The starting design is a 93-residue minibinder set against a bacterial protein of the carboxymuconolactone decarboxylase family.

Target sequence: MNDQQDSGTGTGGWTGGQRAFGDFAPGLAHYTDRVLFDEVWERPGLAKRDRSLITVAALLAGGNIEQLRFHLAFARDNGATEQELIEAITHLAFYAGWPKAMSAMAMAKEVFAAGDGE

Starting design: SVDWLAEFQSEFGPLYDDVDDFLRELLMEVMKELEANPEDFDVEEVKNDILEKIQNEFPDITPEQIELLSEFIEFALEFMKEMVEEAYEEAHH

Here is the predicted structure of the unmutated complex.
């Protein structure tokens, strides 16, 4: 998963799908950018912060640890604090399992440390 | 970073779910003990107690599986200790 949105070179809207999959899977890139991020994530019935927490929970429970790298950072962009994310992972250890949660915790440590340096 | 899930799935294979379930039960009880007396919590002693219980529950466990469990449990207990010590100090000044 790449960046959220171009800031100075194109029209508005999400471009991460195009950058990641555009040449190989243009249909997937289109649905990712135009439907998932531009529409579903922007629906008013649930705040982006809450959507991020649910997304992190779903990825953790499913064992999709690599995708957590993007979504832990994206959750911070959407207003979840690092401490809240650590609390969420701790909570999920008791529901989703400890190896999954501790993999997520190790990933969070890397993501949060990288953000400190930038 | 350490991918604990991948290492557990590789080392335990078909036993992964059973080991995961048992760990969850054990660590739930540890969290209760830690919250009650965070200053008396010794990571090494608790880790060894957990490993002993696991060996009793899974008597065919290999040295490689024990080594992974030891590293993993130490990581988890240190993290739990840090979180609970912060909450305990806020509640008691």

The binder's first, second and fourth helices cover a largely nonpolar, helical patch. Its Trp4, Phe8, Tyr16 and Phe72 gather around the target's Pro99 and Met102, while its Arg24, Leu27, Met28 and Met31 lie along the target's Phe94 and Trp98. Nothing here is measured in a lab: structures and outcomes are both computed. Each candidate is built on, and compared with, the incumbent, the best design so far.

The predicted outcome of L5N+I73L for engagement of the target is an improvement, and this candidate becomes the incumbent. Asn5 gives up leucine's contact with the target's Gly63 and meets Pro99, keeping Lys100 and a backbone hydrogen bond to Ser103. A small polar side chain may suit a site beside a lysine. Binder position 73 makes no lasting target contact either way, but could still contribute.

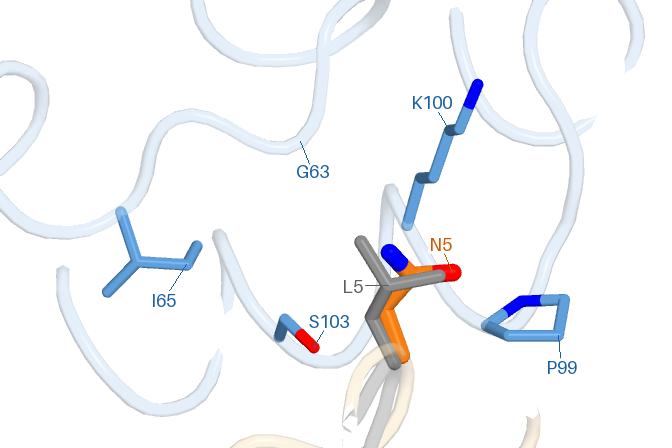
L5N near the target's Gly63, Pro99, Lys100 and Ser103, with the old side chain gray, the new one orange and target residues blue. Only one of the repeated predictions is pictured each time, with dashes for its possible hydrogen bonds; a bond that most other predictions lack is treated as absent in the text.

On this prediction, N5I+D20E+M83H would make binding weaker. Ile5 trades the target's Pro99 for Gly63 and Ile65, sitting much as leucine did. Glu20 keeps its hydrogen bond to the target's Trp98 backbone and adds Gly97 and Pro99, while His83 hydrogen-bonds to the target's Glu87. These gains evidently do not compensate, and the binder's Asp3 loses its bond to the target's Ser103.

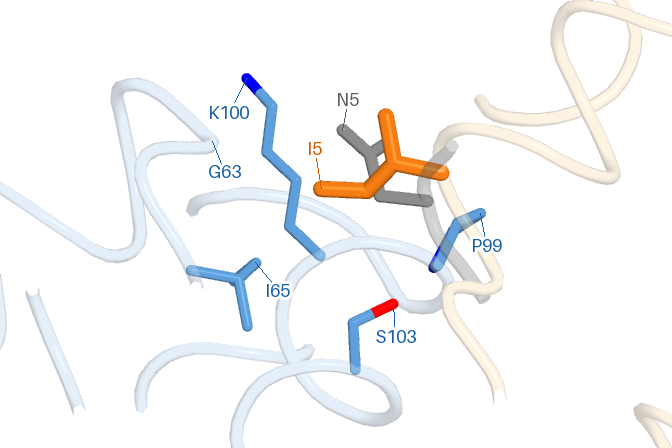
N5I beside the target's Gly63, Ile65, Pro99 and Lys100.

The model suggests that L27R leaves affinity far lower than before. Leucine rests against the target's Trp98. Arginine keeps that contact, reaches Phe94 and hydrogen-bonds to the Ala93 backbone. The likely cost is burying a charge among aromatic rings, which a hydrogen bond does little to repay.

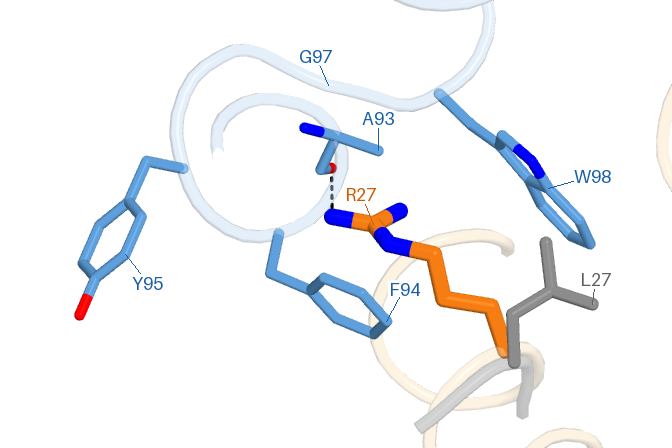
L27R with the target's Ala93, Phe94 and Trp98.

For S1N+R24W+M28F, the computed result is a loss of engagement. Asn1 lets go of the target's Ala106 and of a backbone hydrogen bond to Glu110. Trp24 bonds to the backbone of the target's Phe94 instead of Tyr95, and Phe28 lies on Phe94 as methionine did. The binder's Asp20 loses its bond to the target's Trp98, perhaps because the bulky rings shift the helix.

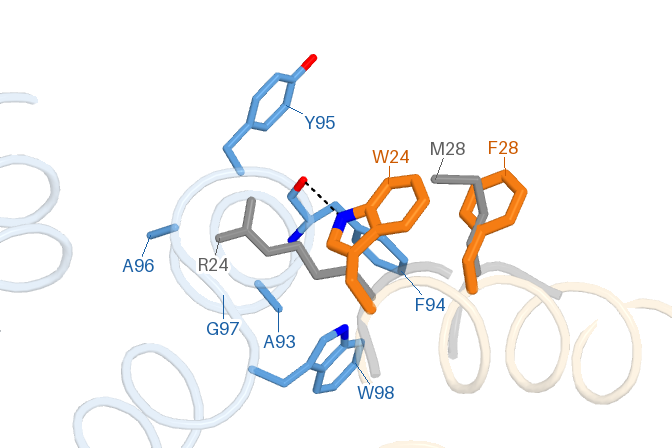
R24W and M28F around the target's Phe94, Tyr95 and Trp98.

R24M+F79Q+E86A is predicted to make binding stronger, and all three replacements pass into the incumbent. Met24 forgoes arginine's hydrogen bond to the target's Tyr95 backbone and lies against both Phe94 and Trp98, a plausible home for a flexible, uncharged chain. Gln79 leaves the target's Ile86 and Thr90, keeps Met105 and reaches Lys109. Ala86 removes a glutamate that only grazed the target's Gln83. The credit cannot be divided among them.

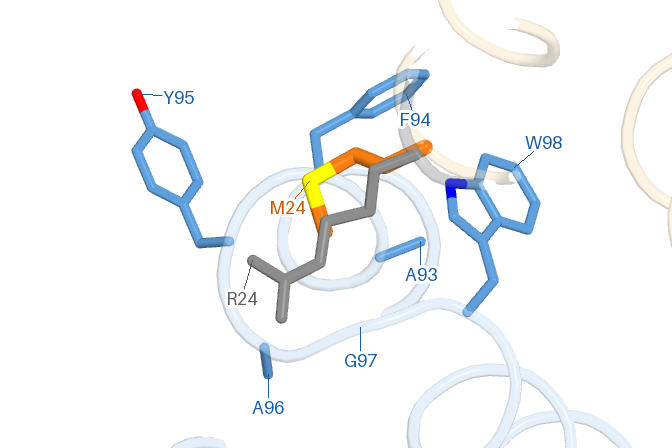
R24M beside the target's Phe94, Tyr95 and Trp98.

Modelling puts the affinity of D3F+M80P far below the incumbent's, with no dependable placement on the target. In the incumbent, Asp3 hydrogen-bonds to the target's Ser103 and Met80 leans on its Trp98. Phenylalanine's side chain cannot make that bond, and proline probably disrupts the fourth helix.

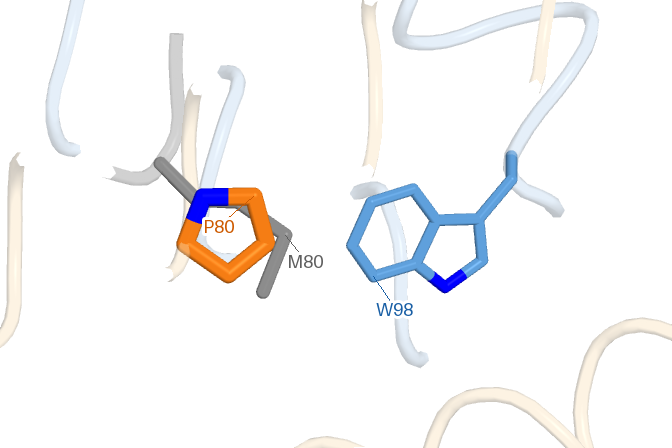
M80P next to the target's Trp98.

The expected effect of D3L+W4S+F72L on engagement is a large loss, and the complex cannot be modelled with confidence. Trp4 normally covers the target's Met102 and Ser103, and Phe72 spans its Trp98, Pro99 and Met102. Shrinking both rings probably hollows out the interface, while Leu3 removes a hydrogen-bonding side chain.

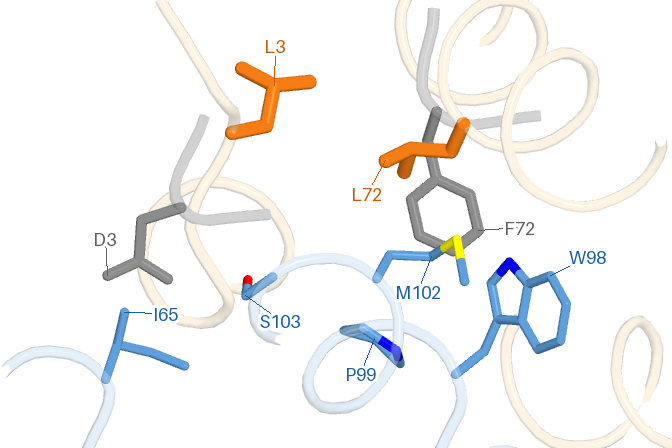
F72L and D3L with the target's Trp98, Pro99, Met102 and Ser103.

By this prediction, S1H+N5F would weaken binding. His1 moves from the target's Ala106 and Glu110 to Met107. Phe5 touches the target's Gly63 but loses Pro99, including a hydrogen bond between the two backbones. As with leucine and isoleucine, a nonpolar residue here sits toward Gly63, which may be the less useful arrangement.

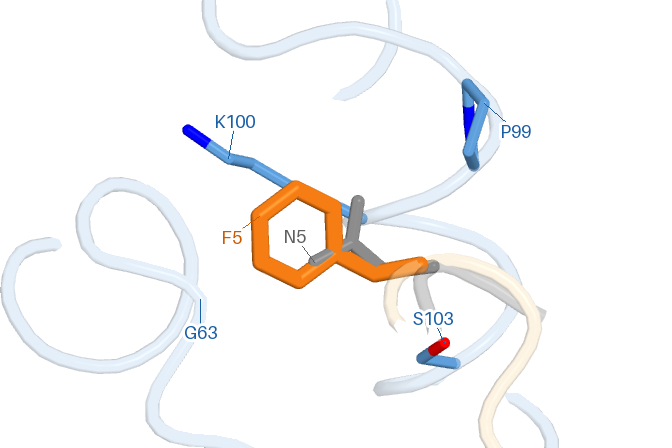
N5F among the target's Gly63, Pro99, Lys100 and Ser103.

The model suggests that E90Q leaves affinity about where it was, so the incumbent stays. Neither side chain at binder position 90 makes steady contact with the target, which probably explains why removing the charge matters so little.

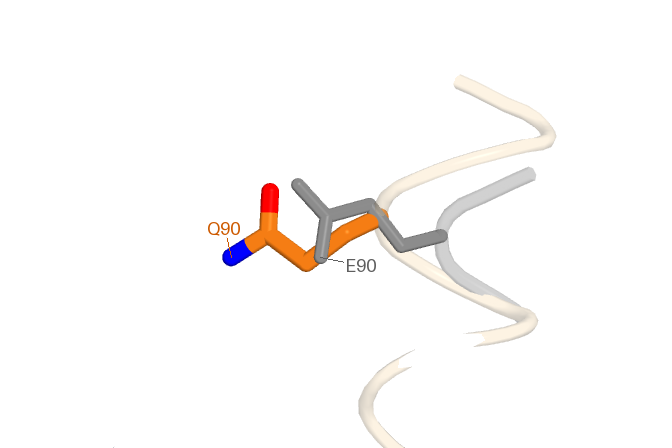
E90Q, with no target residue close enough to draw.

The predicted outcome of V2I+A76V is poorer engagement. Ile2 merely brushes the target's Ser103 and Ala106, as valine did, and Val76 meets the target's Trp98 and Met102, as alanine did. The contacts do not explain the loss, though a branched valine may crowd this spot and is less comfortable in a helix.

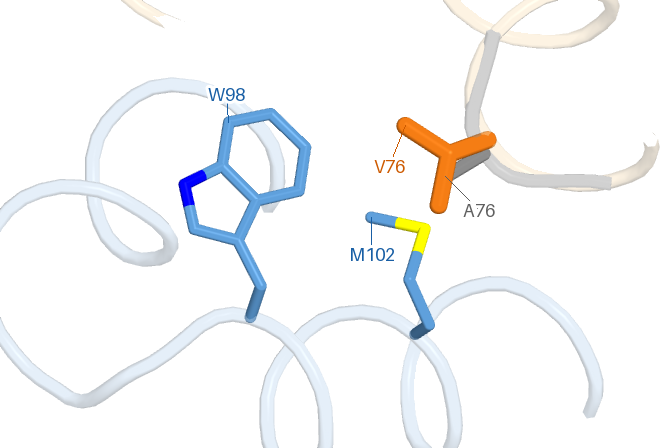
A76V against the target's Trp98 and Met102.

F72R+A76V+M83R would, as modelled, make binding much weaker, and no reliable pose emerges. The incumbent's Phe72 and Ala76 face the target's Trp98 and Met102, and its Met83 lies on the target's Glu87 and Thr90. Arg83 might seem a match for that glutamate, but the candidate also puts a charge at the nonpolar center, a likely source of trouble.

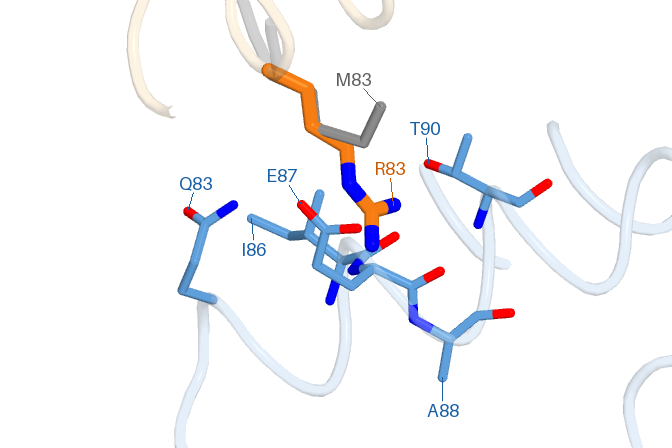
M83R laid onto the earlier design's pose, near the target's Ile86, Glu87 and Thr90.

With F8L+F75H+E82Q, computed affinity falls far below the incumbent's, and the binder's position becomes uncertain. Phe8 normally rests on the target's Pro99, and Phe75 spreads across its Met102, Met105, Ala106 and Lys109. Glu82 hardly reaches that lysine, so the smaller or more polar substitutes for the rings are the likelier cause.

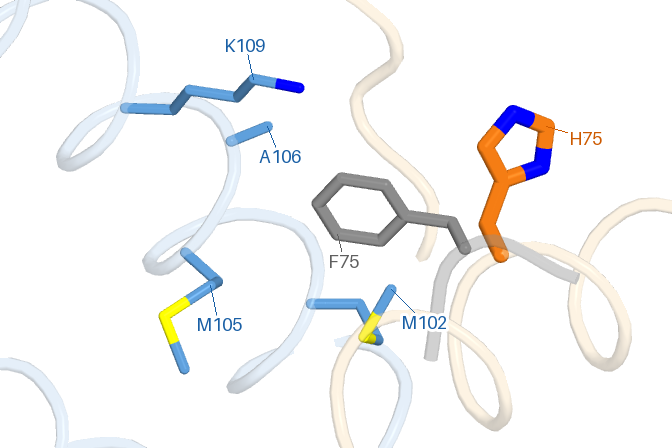
F75H facing the target's Met102, Met105, Ala106 and Lys109.

The predicted effect of N5D on engagement is essentially no change, and Asn5 is retained. Aspartate stays against the target's Pro99 and Lys100 and forms a salt bridge with the lysine, but the backbone bond to Pro99 goes. Small size and polarity seem to matter more here than charge.

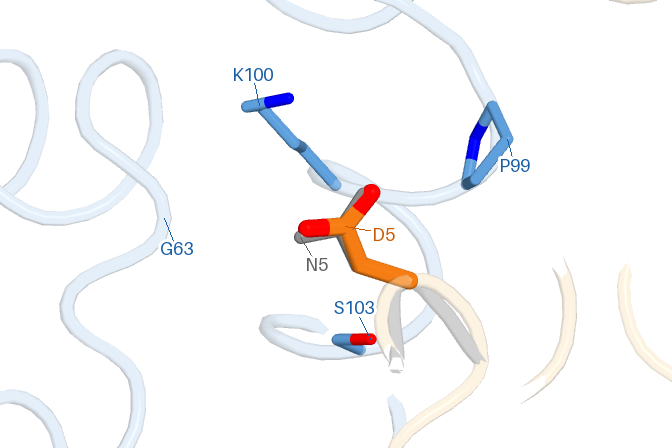
N5D beside the target's Pro99, Lys100 and Ser103.

On this prediction, S1A would make binding little different, and it is not carried forward. Alanine keeps serine's contacts with the target's Ala106 and Glu110, adding Met107 and a backbone hydrogen bond to Glu110. The serine hydroxyl therefore appears dispensable.

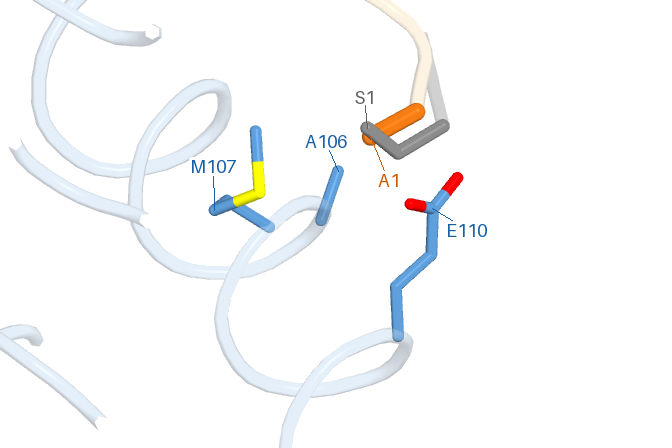
S1A with the target's Ala106, Met107 and Glu110.

The model suggests that L27M leaves affinity higher than before, making this candidate the incumbent. Methionine lies on the target's Trp98, as leucine did. Nearby, the binder's Met80 gains the target's Thr90, its Met24 and Ala76 lose the target's Trp98, and its Asn5 loses the backbone bond to the target's Pro99. These shifts give no clear explanation, but an unbranched chain may fit the ring better while avoiding arginine's charge.

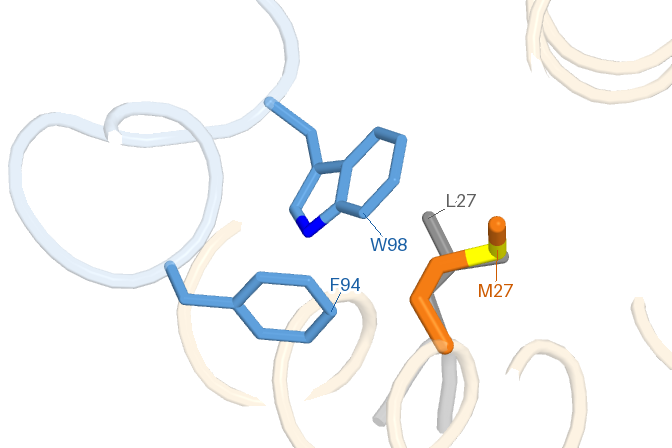
L27M alongside the target's Phe94 and Trp98.

The computed outcome of D3H+F75E is a loss of engagement. His3 only skims the target's Ser103, where aspartate made a hydrogen bond. Glu75 scarcely reaches the target's Met102 and abandons Met105, Ala106 and Lys109, suggesting that a carboxylate cannot stand in for the ring, even near a lysine. The binder's Ser1 also loses its hold on the target's Ala106 and Glu110.

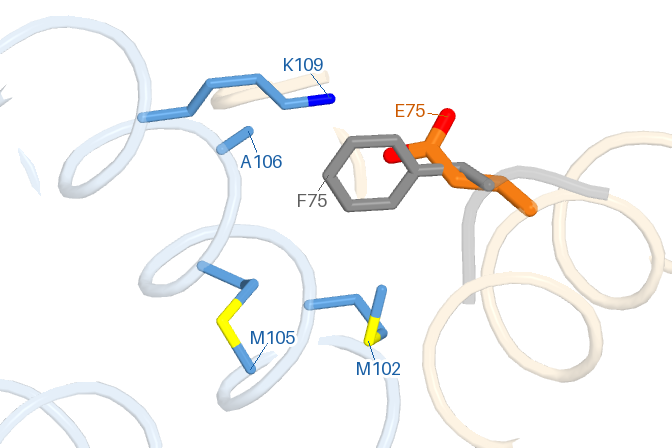
F75E with the target's Met102, Met105, Ala106 and Lys109.

F8V+M28F+A76R is expected to make binding much weaker, and yields no trustworthy complex. The replacements shrink the residue on the target's Pro99, enlarge one on its Phe94, and put a long, charged chain where alanine meets its Met102. Crowding by Arg76 is plausible, though none is tested alone.

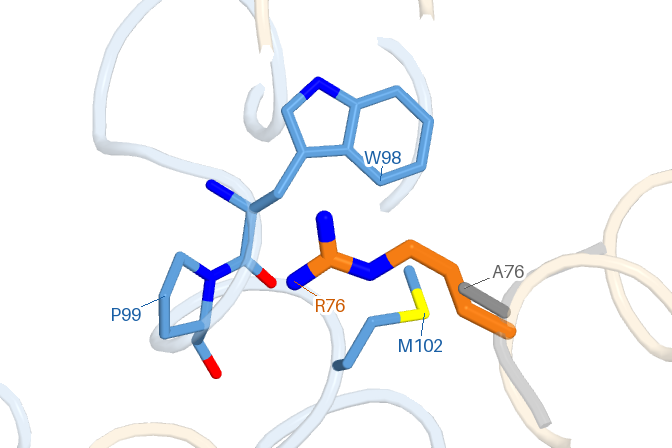
A76R laid onto the earlier design's pose, by the target's Trp98, Pro99 and Met102.

The best design overall carries L5N+R24M+L27M+I73L+F79Q+E86A. It is predicted to bind far better than the starting design, with a confidently modelled interface.

Final sequence: SVDWNAEFQSEFGPLYDDVDDFLMELMMEVMKELEANPEDFDVEEVKNDILEKIQNEFPDITPEQIELLSEFLEFALEQMKEMVEAAYEEAHH

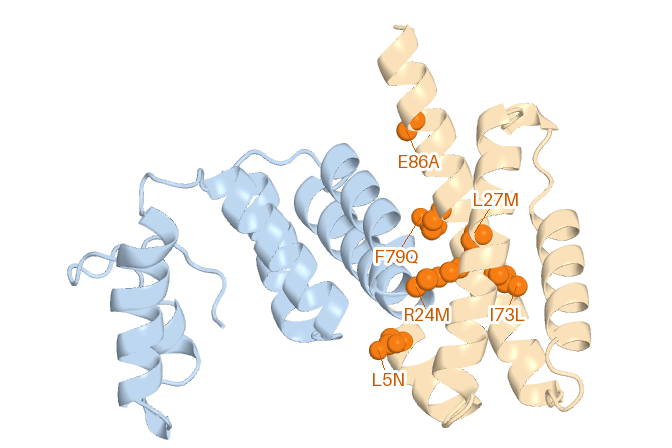
The final complex, with the target pale blue, the binder pale orange and side chains that differ from the start as orange spheres.

The predictions favor close, uncharged packing over the target's Phe94, Trp98, Pro99 and Met102. On the binder, that means aromatic rings at 4, 8, 72 and 75, a small alanine at 76, and methionines at 24, 27, 28, 31, 80 and 83. Position 27 gives the cleanest evidence, since most other preferences rest on grouped replacements or, for 31, on contacts alone.

Toward the rim, the predictions favor a small residue at binder position 1, Asp3 by the target's Ser103, asparagine or aspartate at 5 by its Lys100, Asp20 by its Trp98 backbone, and Gln79 by its Lys109. They argue against charge at binder positions 27, 72 and 75, shrinking the central rings, added bulk at 76, and proline within the fourth helix. A new hydrogen bond or salt bridge is not, by itself, a sign of better predicted binding.